# Mutating a minibinder against dihydroneopterin aldolase

Our target is bacterial 7,8-dihydroneopterin aldolase: MDWLLVKGLTTLSKVGCLPVEQRVPQPIEVDIALQLDLRDAAQTDSIKRALDYRQVCEVVRELLERNSYKLLETAAYDIAQQLLERFPQVQRVRVEVRKPHPPIPVPLQWAGVQVELSRHAAS

We start from this 67-residue helical minibinder: MEGYTNRQKINIYLAELDGLMDIYGDAAVELFEEKLEEKGLSLRDMINPKAYEKIIQALEEVVEELR

Modelled complex:
Amino acid sequence: MDWLLVKGLTTLSKVGCLPVEQRVPQPIEVDIALQLDLRDAAQTDSIKRALDYRQVCEVVRELLERNSYKLLETAAYDIAQQLLERFPQVQRVRVEVRKPHPPIPVPLQWAGVQVELSRHAAS
Amino acid sequence: MEGYTNRQKINIYLAELDGLMDIYGDAAVELFEEKLEEKGLSLRDMINPKAYEKIIQALEEVVEELR
């Protein structure tokens, strides 16, 4: 059971239900795990046979910079759905989206969600 | 705000800015953008931890002016 990982991907986005969250973009951190068979790329040592993590980062960055979201859940599922659509070789995707700067008056490190989608989860 | 990290201070001040938006609407954020500009920054610098001290100063100035 092989996984491609992207950890700590950070971009500016507007995520949250508060007016300040829709007006002031904030750093949003993303962890991604993509389940796919890595053996063919590993055996050939060929980028042409690999899922390029740079393309993964680009999809996520474009989504978060181009859209605003009220809910972390919505952002996370949108990312997961787009990654499954863009990369047909991926069988399962896990996405964690974190707000390191939620606008609350108490100390915390971040608020976030983790979601998982499988290509055949509903059938 | 003694004892809080810069990350925590940003969170607390963003909550205060949201409260000011209840009273002043977008004008509160526009003032924040003005204070950032005075420090050579913009909202894009929210991604940059090296800018956090100046961002906090800008937020403090907005809160002080609109308090």

The target site is largely nonpolar, with a helical patch at Pro19, Val20 and Arg23, neighbouring Val24 and Pro25, strand residues including Leu12, Gln26 and Pro27, and a proline-rich loop around His101. Every structure, and every verdict on binding, is computed rather than measured.

## Arg44 to Ala, Met46 to Phe, Ile47 to Leu

We begin in binder helix 3, where Arg44 grazes the target's Leu12, Met46 lies against Val24, and Ile47 covers Thr10, Thr11 and Leu12. The variant is predicted to bind better, and we keep all three mutations. Phe46 reaches the target's Gln26 and Pro27, Leu47 trades Thr10 for Pro27, and Ala44 still grazes Leu12. Covering the proline ring may help, though no mutation can claim sole credit.

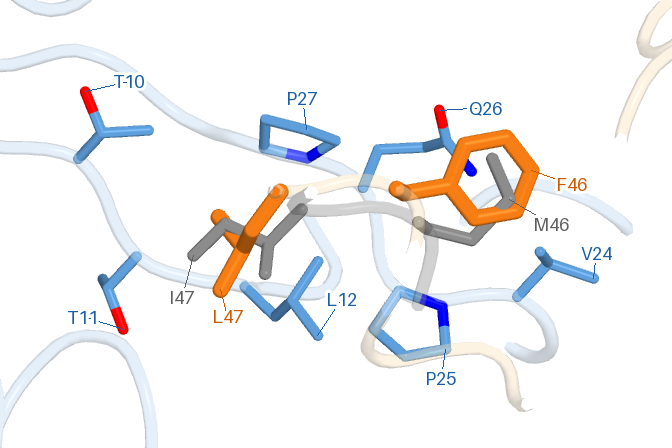
Ile47 to Leu and Met46 to Phe near the target's Leu12, Gln26 and Pro27, with old side chains gray, new ones orange and target residues blue. These views use one predicted model apiece and draw its polar contacts as dashes; only those that persist from model to model count as bonds in the text.

## Ile10 to Pro, Asn11 to Phe

In helix 1, Ile10 leans on the target's His101, while Asn11 hydrogen-bonds to it and touches Pro102. This pair is inferior by the score. Phe11 meets Pro27 and His101 without the hydrogen bond, and Pro10 loses steady contact. Proline may also distort the helix.

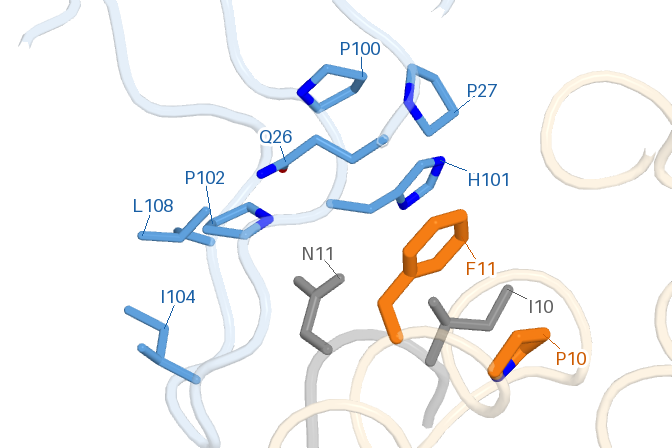
Asn11 to Phe and Ile10 to Pro near the target's Pro27, His101 and Pro102.

## Ile10 to Gly

Now Ile10, resting on the target's His101, changes alone. Predicted binding is far worse. Glycine makes no lasting contact, and binder Glu33 loses its salt bridge to Arg23. Isoleucine probably supplies both packing and helix stability.

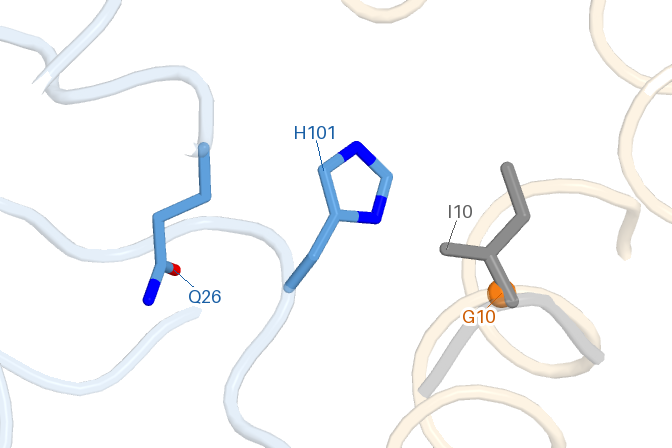
Ile10 to Gly beside the target's Gln26 and His101.

## Asp18 to Leu

The binder's Asp18 touches the target's Leu18 and Val20 and hydrogen-bonds to the Val20 backbone. With leucine, the design is predicted to bind much worse. The new side chain keeps that packing and adds Pro19, but the hydrogen bond disappears. Extra nonpolar contact apparently cannot replace it.

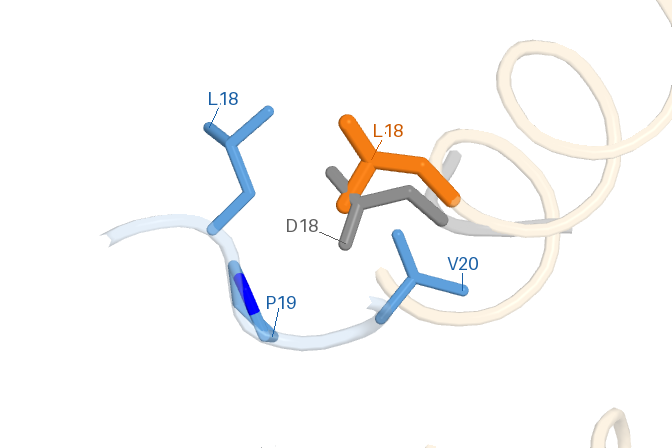
Asp18 to Leu against the target's Leu18, Pro19 and Val20.

## Ile10 to Tyr, Ala15 to Lys, Phe32 to Ile

Ile10 contacts the target's His101, Ala15 sits against Pro103, and Phe32 in helix 2 brushes Val24. By the score, the variant is far inferior. No reliable pose emerges, so crowding of the target's loop by tyrosine or lysine is only a guess.

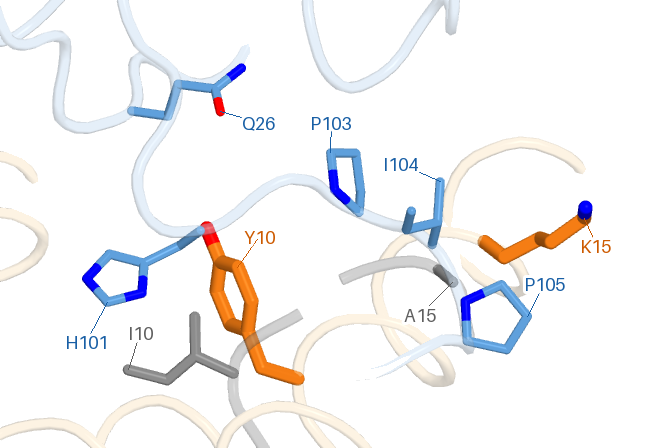
Ala15 to Lys and Ile10 to Tyr near the target's His101 and Pro103.

## Phe46 to Tyr

Here we add a hydroxyl to the ring lying on the target's Gln26 and Pro27. The prediction is much worse binding. Tyr46 also reaches Leu12 and His101, but binder Leu14 leaves Gln26 and Leu47 leaves Pro27. The hydroxyl may unsettle the packing around it.

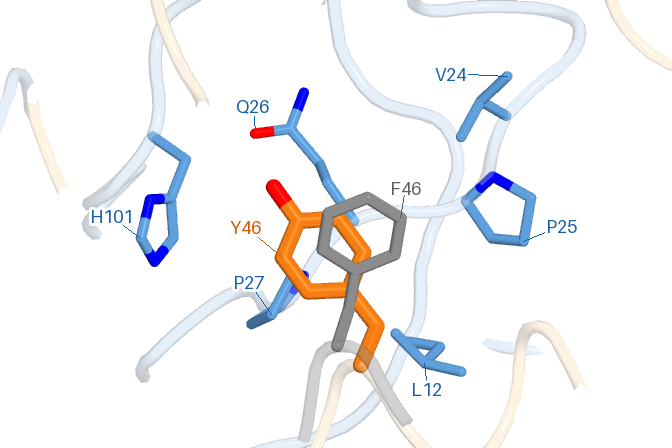
Phe46 to Tyr among the target's Leu12, Gln26, Pro27 and His101.

## Val29 to Gln

Val29, in helix 2, nestles against the target's Arg23 and Val24. Glutamine proves far inferior by the score. The complex cannot be modelled confidently; a longer, polar side chain plausibly fits this nonpolar contact poorly.

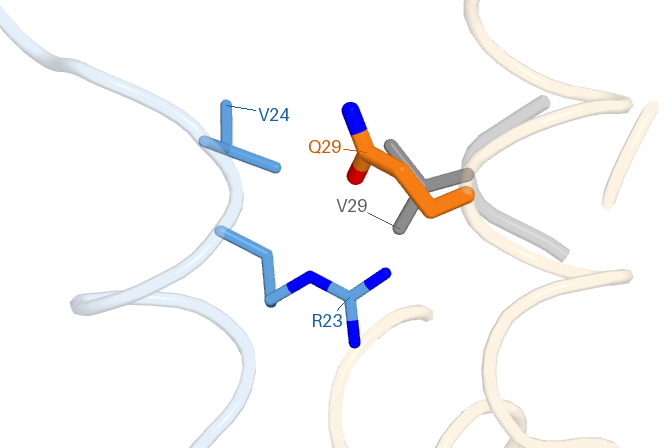
Val29 to Gln beside the target's Arg23 and Val24.

## Ile12 to His, Glu30 to Lys, Phe32 to Asp

The binder's Ile12 rests on the target's Pro105, while Glu30 and Phe32 only skim Arg23 and Val24, respectively. This combination is predicted to bind far worse, and its placement is uncertain. Lysine might repel Arg23, or aspartate might destabilize the binder's fold.

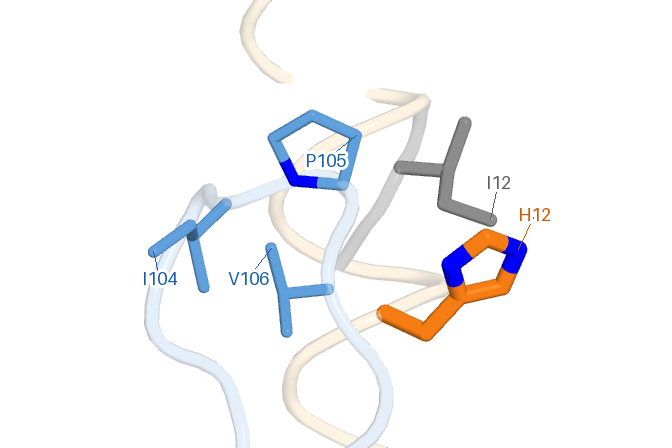
Ile12 to His near the target's Pro105, with the variant laid onto the earlier design's pose.

## Ile10 to Lys, Leu14 to Phe, Leu47 to Ala

Ile10 touches the target's His101, Leu14 spans Gln26 and Pro103, and Leu47 covers Thr11, Leu12 and Pro27. The result is greatly inferior by the score. Without a trustworthy pose, we cannot separate the effects of added charge, added bulk and lost packing.

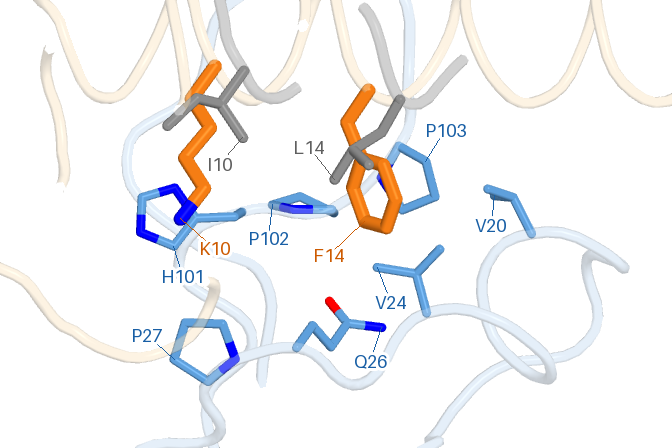
Leu14 to Phe and Ile10 to Lys near the target's Gln26, His101 and Pro103.

## Leu17 to Gln, Leu47 to Glu

Leu17 lies against the target's Val20, and Leu47 against Thr11, Leu12 and Pro27. Modelled binding becomes much worse, with no dependable pose. Both replacements are polar and would probably be costly to bury on these surfaces.

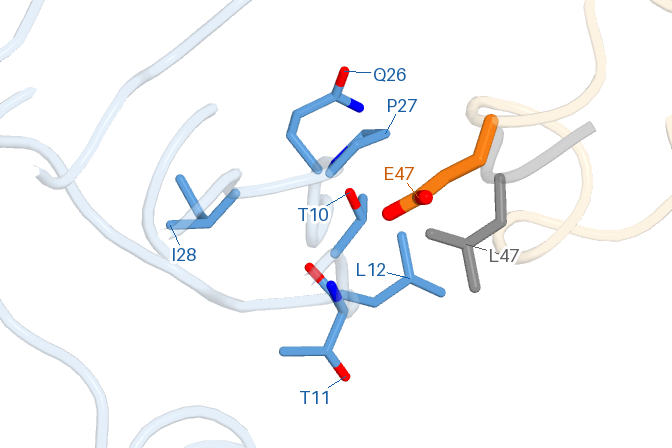
Leu47 to Glu near the target's Leu12 and Pro27, with the variant superimposed on the earlier design's pose.

## Asn11 to Gln, Ala44 to Asn, Phe46 to Glu

Asn11 hydrogen-bonds to the target's His101, Ala44 grazes Leu12, and Phe46 covers Gln26 and Pro27. The score marks this variant as far inferior. Gln11 keeps the bond and adds another to the Pro102 backbone, Asn44 stays peripheral, and Glu46 packs only on Leu12. Losing the ring is a likely contributor.

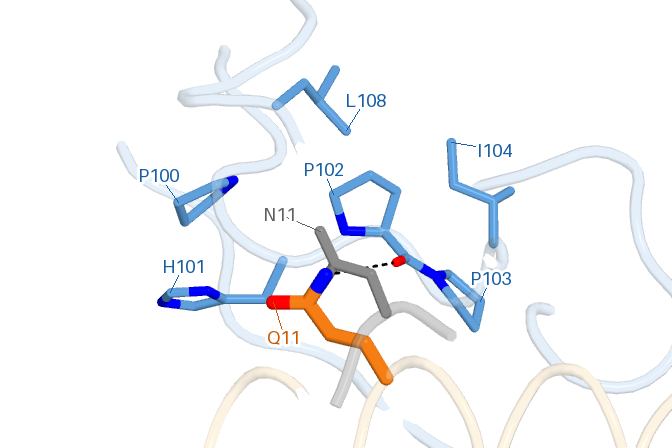
Asn11 to Gln beside the target's His101 and Pro102.

## Glu34 to Lys

This mutation reverses a charge in helix 2, where Glu34 has no steady target contact. The variant is superior by the score and becomes the best design so far. Lys34 makes no steady contact either, although binder Asp26 gains packing against the target's Arg23. The effect may be indirect; the contacts do not really explain it.

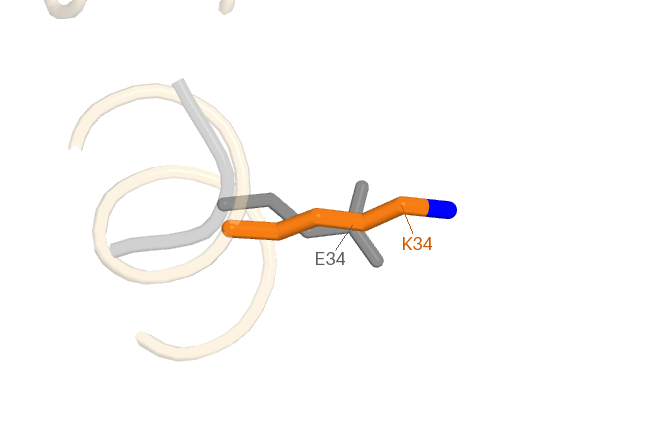
Glu34 to Lys, with no target residue close enough to draw.

## Ile10 to Lys, Asp26 to Ala

Ile10 leans on the target's His101, and the binder's Asp26 forms a salt bridge with Arg23. Together, the mutations are predicted to bind far worse. No convincing pose appears. Alanine cannot form the salt bridge, but Lys10 is equally suspect.

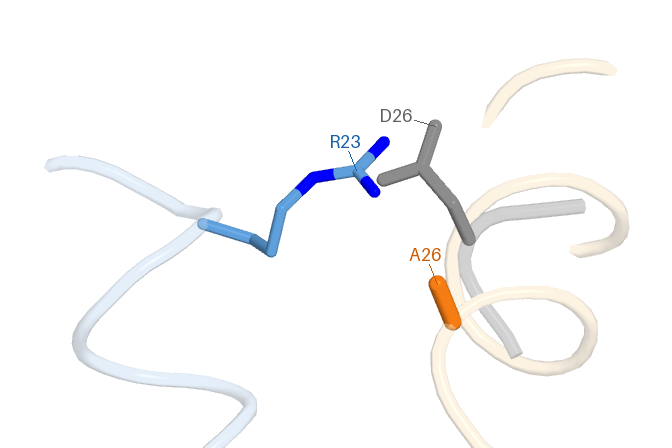
Asp26 to Ala opposite the target's Arg23.

## Asp18 to Ser

We return to Asp18, which contacts the target's Leu18 and hydrogen-bonds to the Val20 backbone. Serine is much inferior by the score. It still touches Val20 but, like leucine, loses the bond. Polarity alone seems insufficient without aspartate's reach and charge.

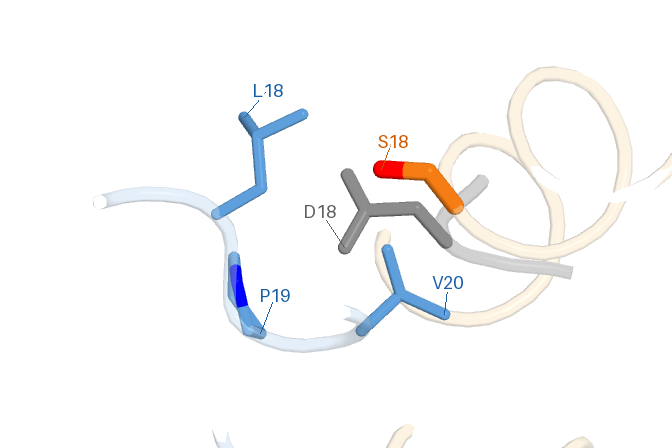
Asp18 to Ser near the target's Leu18, Pro19 and Val20.

## Phe46 to Ala

In the best design so far, Phe46 spreads over the target's Val24, Gln26 and Pro27. The alanine variant is expected to bind far worse. Ala46 merely brushes Val24 and Pro25, which suggests that the ring fills important space.

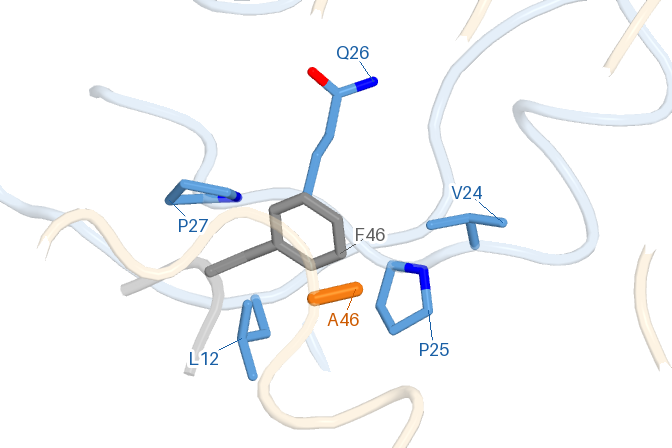
Phe46 to Ala facing the target's Val24, Gln26 and Pro27.

## Leu43 to Tyr, Asp45 to Ser

In helix 3, Leu43 lightly touches the target's Leu12, Arg23, Val24 and Pro25, while Asp45 has no stable contact. Predicted binding is better, and both mutations go forward. Tyr43 settles onto Val24 and Pro25, though Phe46 gives up Val24 and Leu47 gives up Thr11. Firmer packing by the ring is the likelier cause, but Ser45, still without steady contact, could contribute.

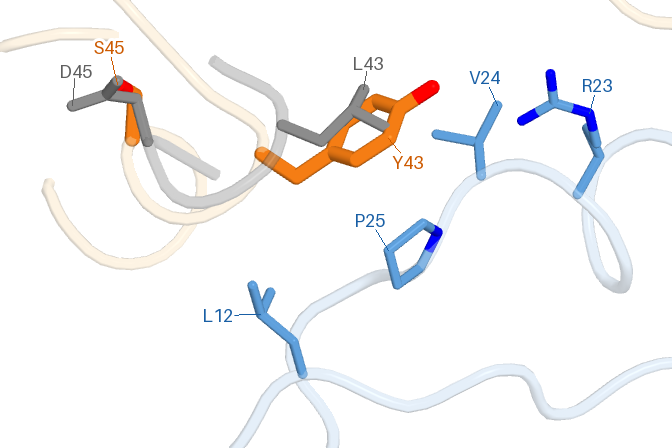
Leu43 to Tyr and Asp45 to Ser near the target's Val24 and Pro25.

## Asn11 to Val, Leu14 to Tyr

Asn11 hydrogen-bonds to the target's His101, and Leu14 touches Gln26 and Pro103. The pair comes out far inferior by the score. Tyr14 adds Val20, Val24 and a hydrogen bond to the Val24 backbone, but Val11 cannot bond to His101, and Phe46 leaves Gln26. The lost bond or crowding by tyrosine may outweigh the gains.

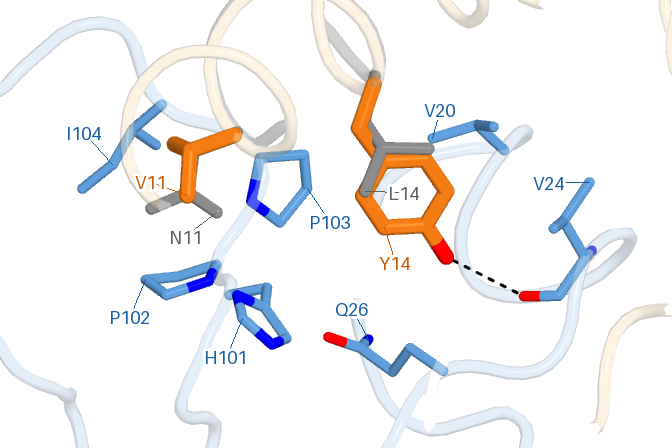
Leu14 to Tyr and Asn11 to Val near the target's Val24, Gln26 and His101.

## Thr5 to Ser, Ile12 to Phe, Glu30 to Asp

Thr5, in a binder loop, has no steady target contact; Ile12 rests on the target's Pro105, and Glu30 skims Arg23. Predicted binding is essentially unchanged, and we do not keep the mutations. Ser5 stays clear, Phe12 preserves the Pro105 contact, and Asp30 forms a salt bridge with Arg23. That may add little because binder Asp26 and Glu33 already pair with this arginine.

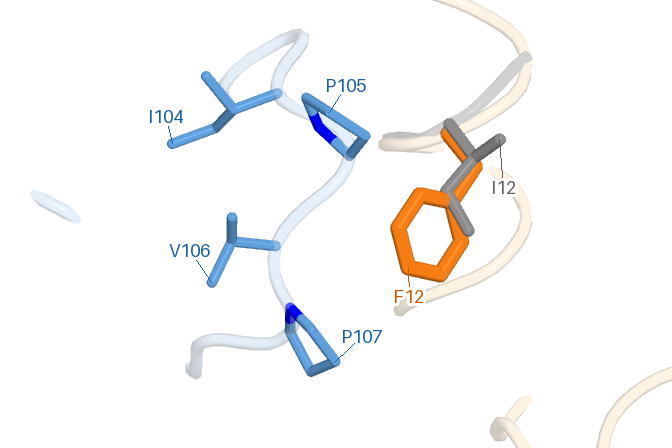
Ile12 to Phe against the target's Pro105.

## The final design and what the target wants

The best design overall carries Lys34, Tyr43, Ala44, Ser45, Phe46 and Leu47: MEGYTNRQKINIYLAELDGLMDIYGDAAVELFEKKLEEKGLSYASFLNPKAYEKIIQALEEVVEELR

It is predicted to bind far better than the starting design, with a confidently modelled interface.

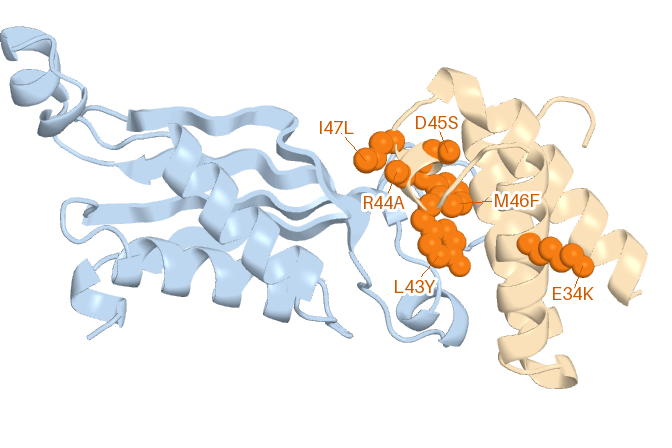
The final complex, with the target pale blue, the binder pale orange and side chains that differ from the start as orange spheres.

The predictions favor nonpolar packing from helix 3, with binder Tyr43 on the target's Val24 and Pro25, Phe46 on Gln26 and Pro27, and Leu47 on Leu12 and Pro27. Binder Ile10 against His101 and Val29 against Arg23 and Val24 also matter. Combined mutations give weaker support for keeping leucines at binder positions 14 and 17, while position 12 appears to accept isoleucine or phenylalanine.

Among polar contacts, the clearest preference is for binder Asp18 at the target's Val20 backbone. The final model also pairs Asp26 and Glu33 with the target's Arg23, Asn11 and Tyr52 with His101, and Arg7 with the Gln109 backbone.

The predictions argue against shrinking Ile10 or Phe46, adding a hydroxyl to Phe46, putting polar side chains on the nonpolar contacts, or trading Asp18's hydrogen bond for extra packing.